Target, a 6-phospho-beta-glucosidase from Bacillaceae: MEVDFMKKAYGILYEIENLLRYSIEDTMSKEYGNDWFLKAPLTMKYQLYKKSFSSFYYHELISLIKGYPCFTTKFNSSAIIQLQETIPIRNKIAHCKALTQEEYDKLEVAHYATKMSVLSEVIIKLKNKMVYI

Starting nanobody (VHH): QVQLQESGGGLVQAGGSLRLSCAASGSGFSTKVIGWYRQAPGKQREFVAISARTYSNPAGSVKGRFTISRDNAKNTVYLQMNSLEPEDTAVYYCNVFENYDVYWGQGTQVTVSA

Folding the sequences together gives this model.
């Protein structure tokens, strides 16, 4: 029960984070160019990042999406709230703590919201990659 | 594979109520996340509400007026719409993911007259 439940929870979280990373890379490179990690904060007059993008924690991915206006047409306010609700849930998974059913459902809602937010661009690319599976 | 059918739309006066149904075919309905969206003429599709097994949440724009519930025995999700306004006029859709494929119902028209 708990092992299979937590395996599925981890899988959902893994997919959310990787969809977020793909969407950030795709959207930011289109808006700011290939050097977006440096150029975007300079353009917005934000503090420069002191670590690599690959080193961002889950909550920092969500903060990035919330902090740049190029995401407002992709992630509505409900989707952002639903993602933010998963931050403590991600921390429980990372510390090998069991989730309640409600926490699991919030992950599934955030997963749905992420997929809907990137539907036209990322899902088409994921379908093309799934041909190799 | 999964098929969704919305029903319960119609014409209603402002201040009135309607209950929409989203009936699903297939197995595993009780574990699926179902979303409600609407699209008014000339506007982009808008998120309305979401339902999971033990959790549901209306969008902020309709909070307090719309509630969502489900009946797993009938494989149906309900959208209860109260205090309807002309701005709620739209085609209402439900959807569900199977993996990365989204499946939409055909929609049901809701028209709110002043």
């Amino acid at each position: 029960m708990e092992v299979d439940f937590m395996k599925k929870a981890y899988g959902i979280l893994y997919e959310i984070e990787n969809l977020l990373r793909y969407s950030i890379e795709d959207t930011m490179s289109k808006e700011y160019g290939n050097d977006w990690f440096l150029k975007a904060p300079l353009t917005m007059k934000y503090q420069l990042y002191k670590k690599s993008f690959s080193s961002f924690y889950y909550h920092e991915l969500i903060s990035l999406i919330k902090g740049y206006p190029c995401f407002t047409t992709k992630f509505n306010s409900s989707a952002i709230i639903q993602l933010q609700e998963t931050i403590p849930i991600r921390n429980k998974i990372a510390h090998c703590k069991a989730l309640t059913q409600e926490e699991y459902d919030k992950l599934e809602v955030a997963h749905y919201a992420t997929k809907m937010s990137v539907l036209s661009e990322v899902i088409i690319k994921l379908k093309n990659k799934m041909v190799y599976i | 594979q999964v098929q969704l059918q919305e029903s319960g739309g119609g014409l209603v006066q402002a201040g009135g109520s309607l209950r929409l149904s989203c009936a699903a075919s297939g197995s595993g309905f009780s574990t699926k996340v179902i979303g409600w969206y609407r699209q008014a003429p000339g506007k982009q599709r808008e998120f309305v509400a979401i339902s999971a097994r033990t959790y549901s949440n209306p969008a902020g724009s309709v909070k307090g007026r719309f509630t969502i519930s489900r009946d797993n025995a009938k494989n149906t999700v309900y959208l209860q719409m109260n205090s309807l306004e002309p701005e709620d006029t739209a085609v209402y859709y439900c959807n569900v993911f199977e993996n990365y494929d989204v499946y939409w119902g055909q929609g049901t028209q809701v028209t709110v007259s002043a």

The site is largely helical. The binder's CDR2 lies near target E85, D105 and V109, its CDR1 and framework meet Y112 and M116, and its CDR3 reaches from Y112 toward I123 and K127. Numbering runs sequentially along each chain rather than by an antibody scheme.

All structures and binding effects here are computed, so treat them as plausible estimates rather than measurements. Each round mutates the baseline, the best binder so far, which is replaced only when a variant improves on it.

## Round 1: position 97

Binder F97 in CDR3 rests against target Y112, K115, M116 and L119. What does F97->W do?

Result: Predicted affinity increases, and W97 joins the baseline. It trades target L119 for I123, while binder Y100 loses target K115 and binder D101 loses its salt bridge to K127. The larger ring may cover this mostly nonpolar patch better.

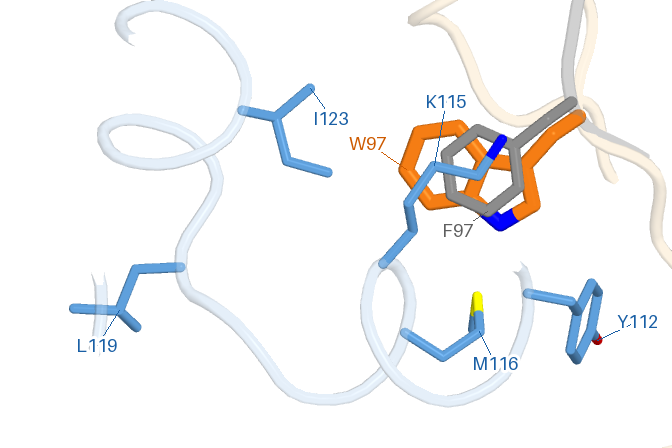
F97->W, with the old side chain gray, the new one orange, and target Y112, K115, M116, L119 and I123 blue. Here and below, any dashes link polar atoms that lie close in one sampled model; some don't hold up in repeat predictions, and the text doesn't count them.

## Round 2: position 53

Binder R53 in CDR2 only grazes target Q101 and D105. How does R53->L fare?

Result: The modelled interaction gets much weaker, and no reliable binding arrangement emerges. Arginine's charge may suit the acidic surface nearby, though its slight contacts do not explain so large an effect.

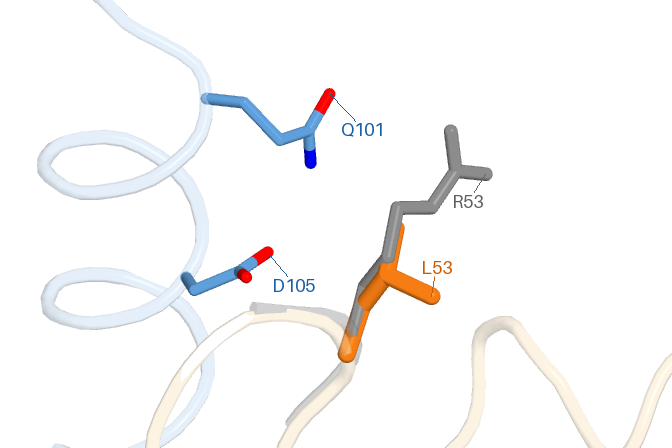
R53->L beside target Q101 and D105.

## Round 3: positions 35, 53 and 57

Binder G35 in CDR1 brushes target Y112, while in CDR2, R53 brushes Q101 and D105 and N57 brushes Q82. What follows from G35->A, R53->L and N57->S?

Result: Predicted affinity decreases sharply. A35 settles against target Y112, and L53 and S57 keep the faint contacts. R53->L, harmful alone, is a likely contributor.

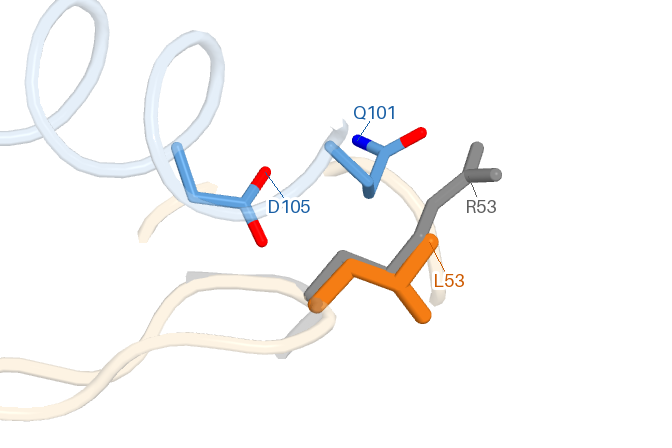
R53->L near target Q101 and D105.

## Round 4: positions 31 and 55

Binder T31 in CDR1 skims target E108. In CDR2, Y55 hydrogen-bonds to target E85 and lies against D105, K106 and V109. What do T31->I and Y55->F do?

Result: Predicted affinity is essentially unchanged, so the baseline stays. I31 has no lasting contact, and F55 keeps the ring's packing without the hydrogen bond, suggesting that the hydroxyl is dispensable.

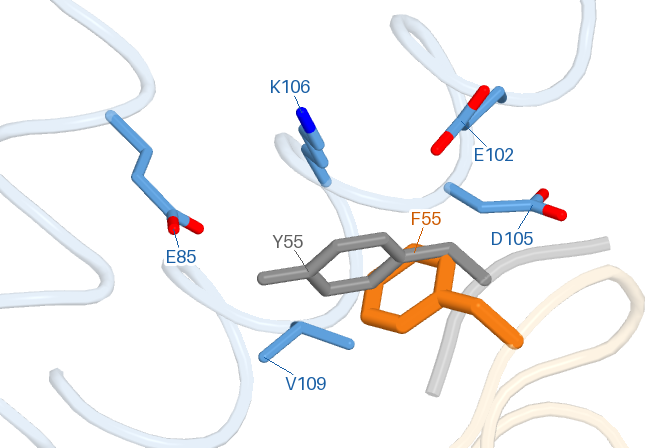
Y55->F among target E85, D105, K106 and V109.

## Round 5: positions 31, 35 and 59

Binder T31, G35 and A59 (CDR2) lightly touch target E108, Y112 and S78, respectively. What happens with T31->R, G35->A and A59->I?

Result: The modelled interaction gets far weaker. R31 only skims target E108, A35 presses on Y112, and I59 has no stable partner. The cause is unclear, though G35->A also appears in round 3's loss.

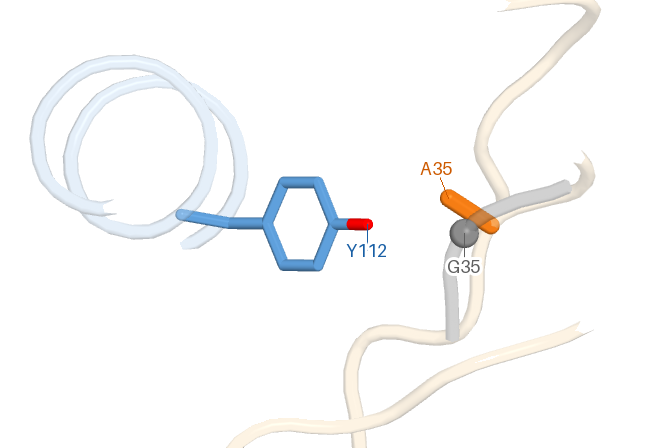
G35->A beside target Y112.

## Round 6: position 57

Binder N57 makes glancing contact with target Q82. Does N57->T change anything?

Result: Predicted affinity holds about level, and the mutation is not kept. T57 touches target Q82 just as lightly, so either small polar residue seems acceptable.

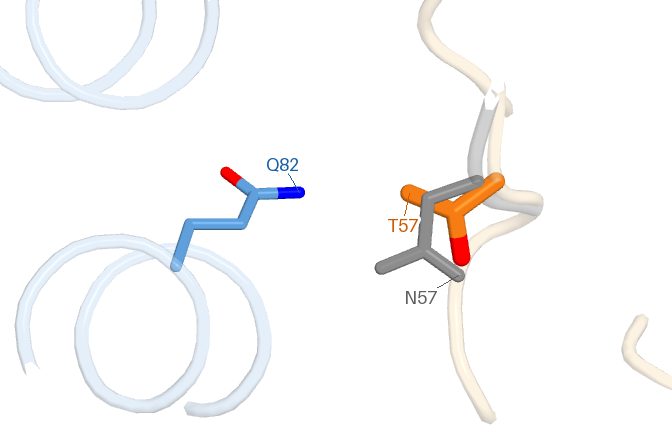
N57->T beside target Q82.

## Round 7: positions 35, 52 and 57

Binder A52 in CDR2 sits against target D105, while G35 and N57 graze target Y112 and Q82. How do G35->P, A52->P and N57->R fare?

Result: There is a large decrease in predicted affinity, and the binder cannot be placed with confidence. Prolines restrict the backbone and may distort it here, but no mutation is isolated.

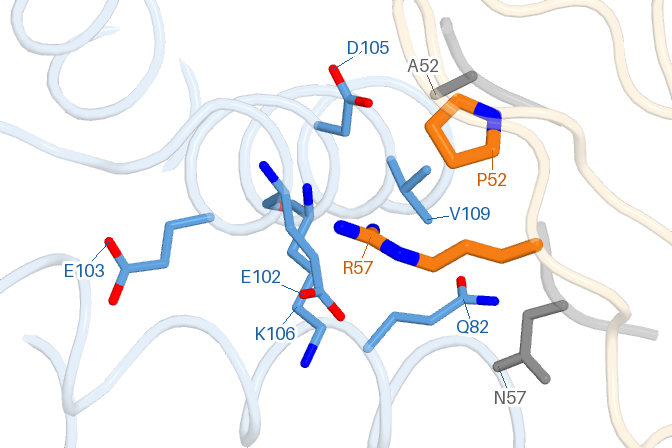
N57->R and A52->P overlaid on the baseline's pose, near target Q82, D105 and V109.

## Round 8: positions 35 and 95

Binder N95 in CDR3 lies against target Y112 and hydrogen-bonds to it, while G35 just reaches that tyrosine. What do G35->R and N95->T do?

Result: The modelled interaction gets much weaker, leaving the pose uncertain. Arginine may crowd target Y112, threonine may miss the hydrogen bond, or both.

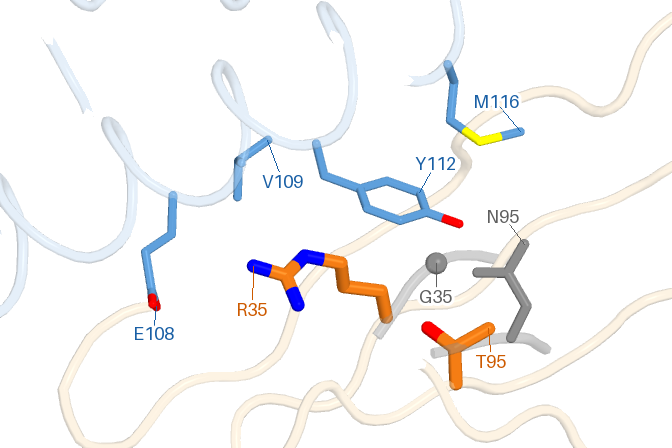
G35->R and N95->T with target E108, V109, Y112 and M116.

## Round 9: position 35

Binder G35 has no side chain and only marginal contact with target Y112. What does G35->Y do alone?

Result: Predicted affinity decreases steeply, with no dependable pose. Every replacement tried here accompanies a large loss, suggesting that glycine leaves room for target Y112.

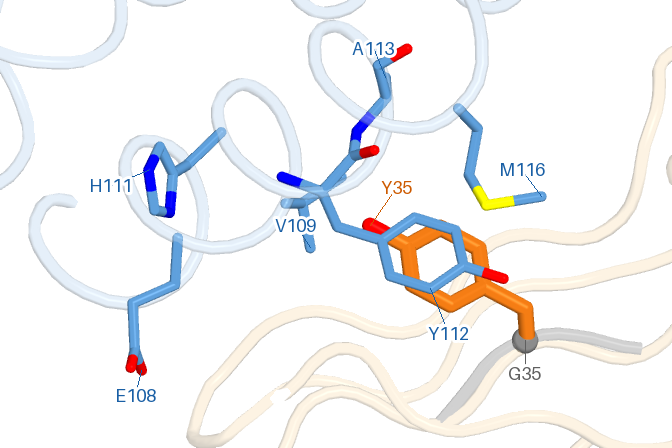
G35->Y overlaid on the baseline's pose, near target V109, Y112 and M116.

## Round 10: positions 33 and 97

Binder V33 in CDR1 contacts target E108 and Y112, and W97 covers target Y112, K115, M116 and I123. What follows from V33->I and W97->E?

Result: The modelled interaction gets weaker. I33 adds target V109, while E97 forms a salt bridge with target K115 but gives up M116 and I123. The charge pair probably cannot repay the lost nonpolar packing, although I33 may share the blame.

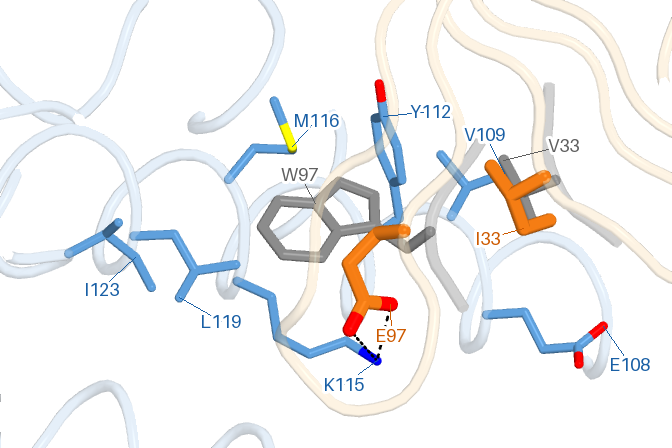
W97->E and V33->I with target V109, Y112, K115, M116 and I123.

## Round 11: positions 33, 97 and 100

Binder Y100 in CDR3 hydrogen-bonds to target E15 and touches I123, L126 and K127. V33 and W97 both meet target Y112. How do V33->T, W97->L and Y100->F fare?

Result: Predicted affinity decreases greatly. The binder shifts, with F100 now against target G11, I12, E15 and H111. L97 loses target M116 and I123, and T33 loses E108. Together, the replacements may anchor the original pose too poorly.

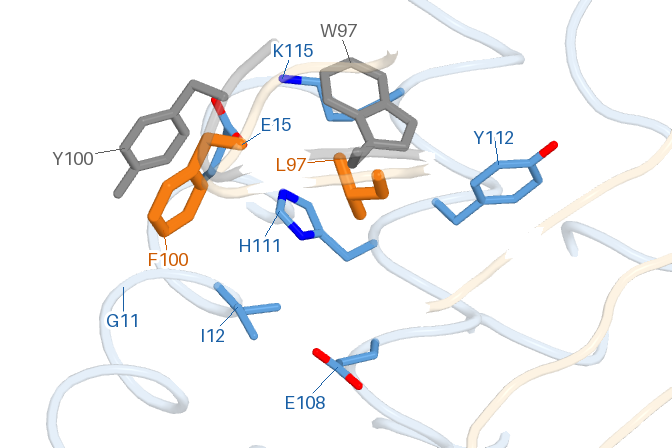
Y100->F and W97->L, with the old binder overlaid on the new pose, near target G11, I12, E15, H111 and K115.

## Round 12: positions 55 and 95

Binder Y55 hydrogen-bonds to target E85 and lies along D105, K106 and V109, while N95 bonds to target Y112. What happens with Y55->R and N95->I?

Result: The modelled interaction gets far weaker, and no trustworthy pose is found. Losing the aromatic ring, the polar partner for target Y112, or both could account for it.

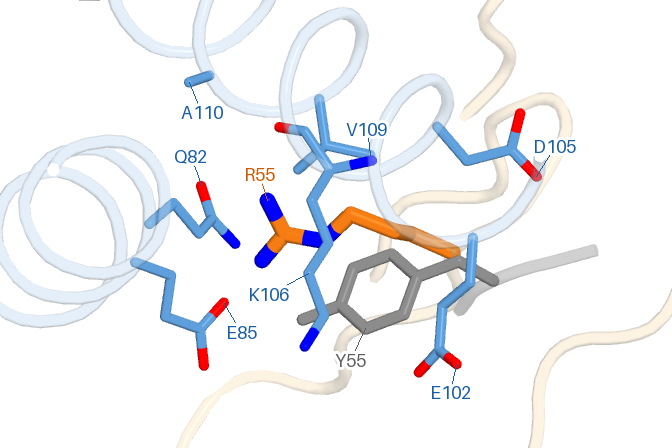
Y55->R overlaid on the baseline's pose, near target E85, D105, K106 and V109.

## Round 13: positions 99 and 100

Binder N99 in CDR3 makes a backbone hydrogen bond to target K115, and Y100 meets target E15, I123, L126 and K127. What do N99->G and Y100->W do?

Result: The modelled interaction gets stronger, and both mutations enter the baseline. G99 keeps the backbone bond. W100 adds target L19, K115 and M130 and hydrogen-bonds to Y132 instead of E15, while binder D101 regains its salt bridge to target K127. Tryptophan plausibly fills this pocket better, perhaps helped by glycine's flexibility, but their effects cannot be separated.

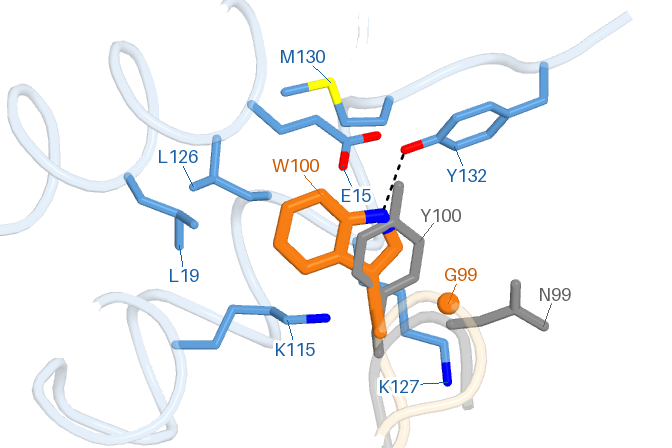
Y100->W and N99->G with target E15, L19, K115, M130 and Y132.

## Round 14: positions 50 and 100

Binder I50 in CDR2 leans on target V109 and Y112, and W100 occupies the target pocket around L19, I123 and M130. What follows from I50->L and W100->D?

Result: Predicted affinity decreases sharply. L50 loses target Y112, D100 merely grazes target K115 and L119, and the salt bridge to K127 disappears. A short, charged side chain probably suits this largely nonpolar pocket poorly, though L50 may also contribute.

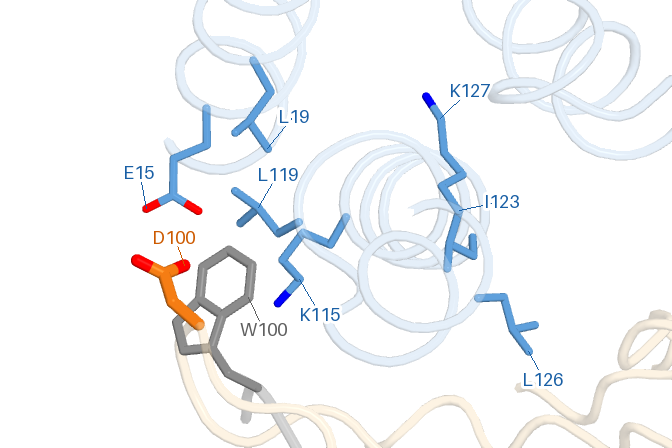
W100->D with target L19, K115, L119, I123 and K127.

## Round 15: positions 56, 57 and 58

In the binder's CDR2, S56 and P58 have no persistent target contact, and N57 brushes target Q82. How do S56->T, N57->T and P58->A fare?

Result: Predicted affinity increases, and all three join the baseline. T56 and A58 still lack steady contacts and T57 skims target Q82 and V109, but binder Y55 gains packing and a backbone hydrogen bond with target D105. The benefit may come indirectly from loop shape. N57->T was neutral earlier, so it is unlikely to act alone.

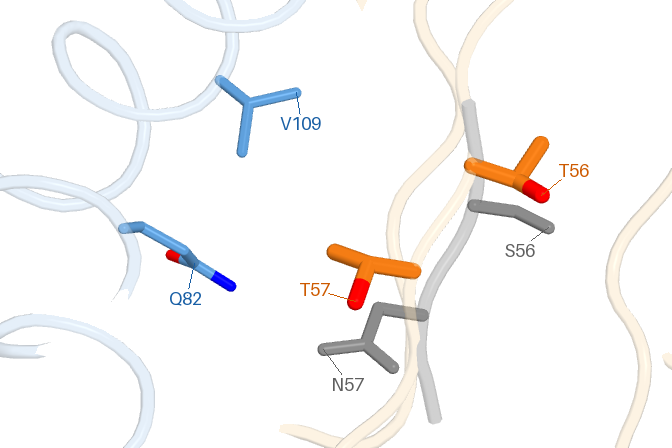
N57->T and S56->T with target Q82 and V109.

## Round 16: positions 52, 97 and 100

Binder A52 touches target D105, W97 spans target Y112 to I123, and W100 fills the pocket beside target Y132. What do A52->S, W97->F and W100->F do?

Result: The modelled interaction gets much weaker. S52 still meets target D105, but F97 loses target I123, and F100 loses L126 and the bond to Y132. Binder Y55 trades its target D105 contacts for a bond to E85. The smaller rings probably cover too little surface, although serine's part is not isolated.

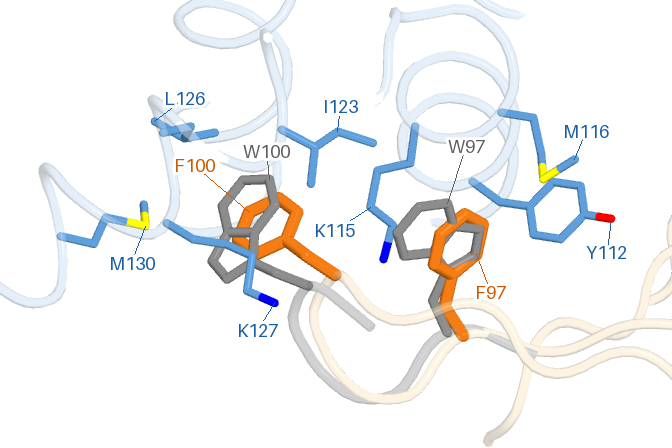
W100->F and W97->F with target Y112, M116, I123, L126 and M130.

## What the predictions favor

The best design comes from round 15, with predicted affinity far above the start and a confidently modelled interface. It carries S56->T, N57->T, P58->A, F97->W, N99->G and Y100->W.

Final nanobody: QVQLQESGGGLVQAGGSLRLSCAASGSGFSTKVIGWYRQAPGKQREFVAISARTYTTAAGSVKGRFTISRDNAKNTVYLQMNSLEPEDTAVYYCNVWEGWDVYWGQGTQVTVSA

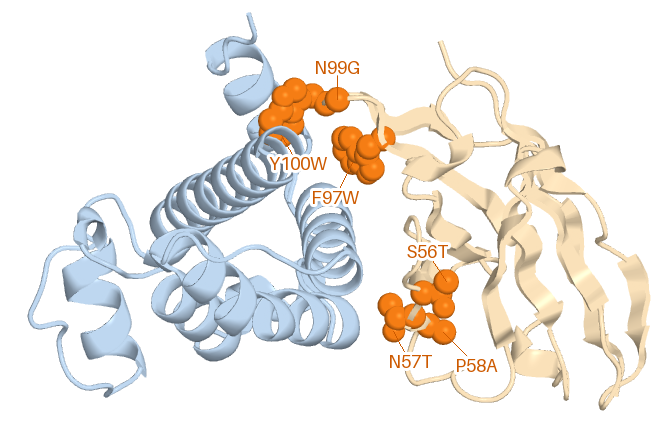
The whole final complex, with the target pale blue, the binder pale orange, and side chains that differ from the start as orange spheres.

The predictions favor large aromatics in CDR3: W97 over target Y112, K115, M116 and I123, and W100 in the pocket around target L19, L126 and M130. Beside them, binder G99 supplies a backbone bond to target K115, and acidic D101 pairs with target K127.

Target Y112 is best surrounded by the binder's hydrophobic V33, Y37 and I50, a hydrogen-bonding N95, and glycine at 35. In CDR2, the predictions favor keeping R53, T54's hydrogen bonds to target D105, and an aromatic ring at 55, with T56, T57 and A58 taken as a set.

They argue against any side chain at binder position 35, leucine at 53, and smaller or acidic residues at 97 and 100, although that last warning rests mostly on combined mutations.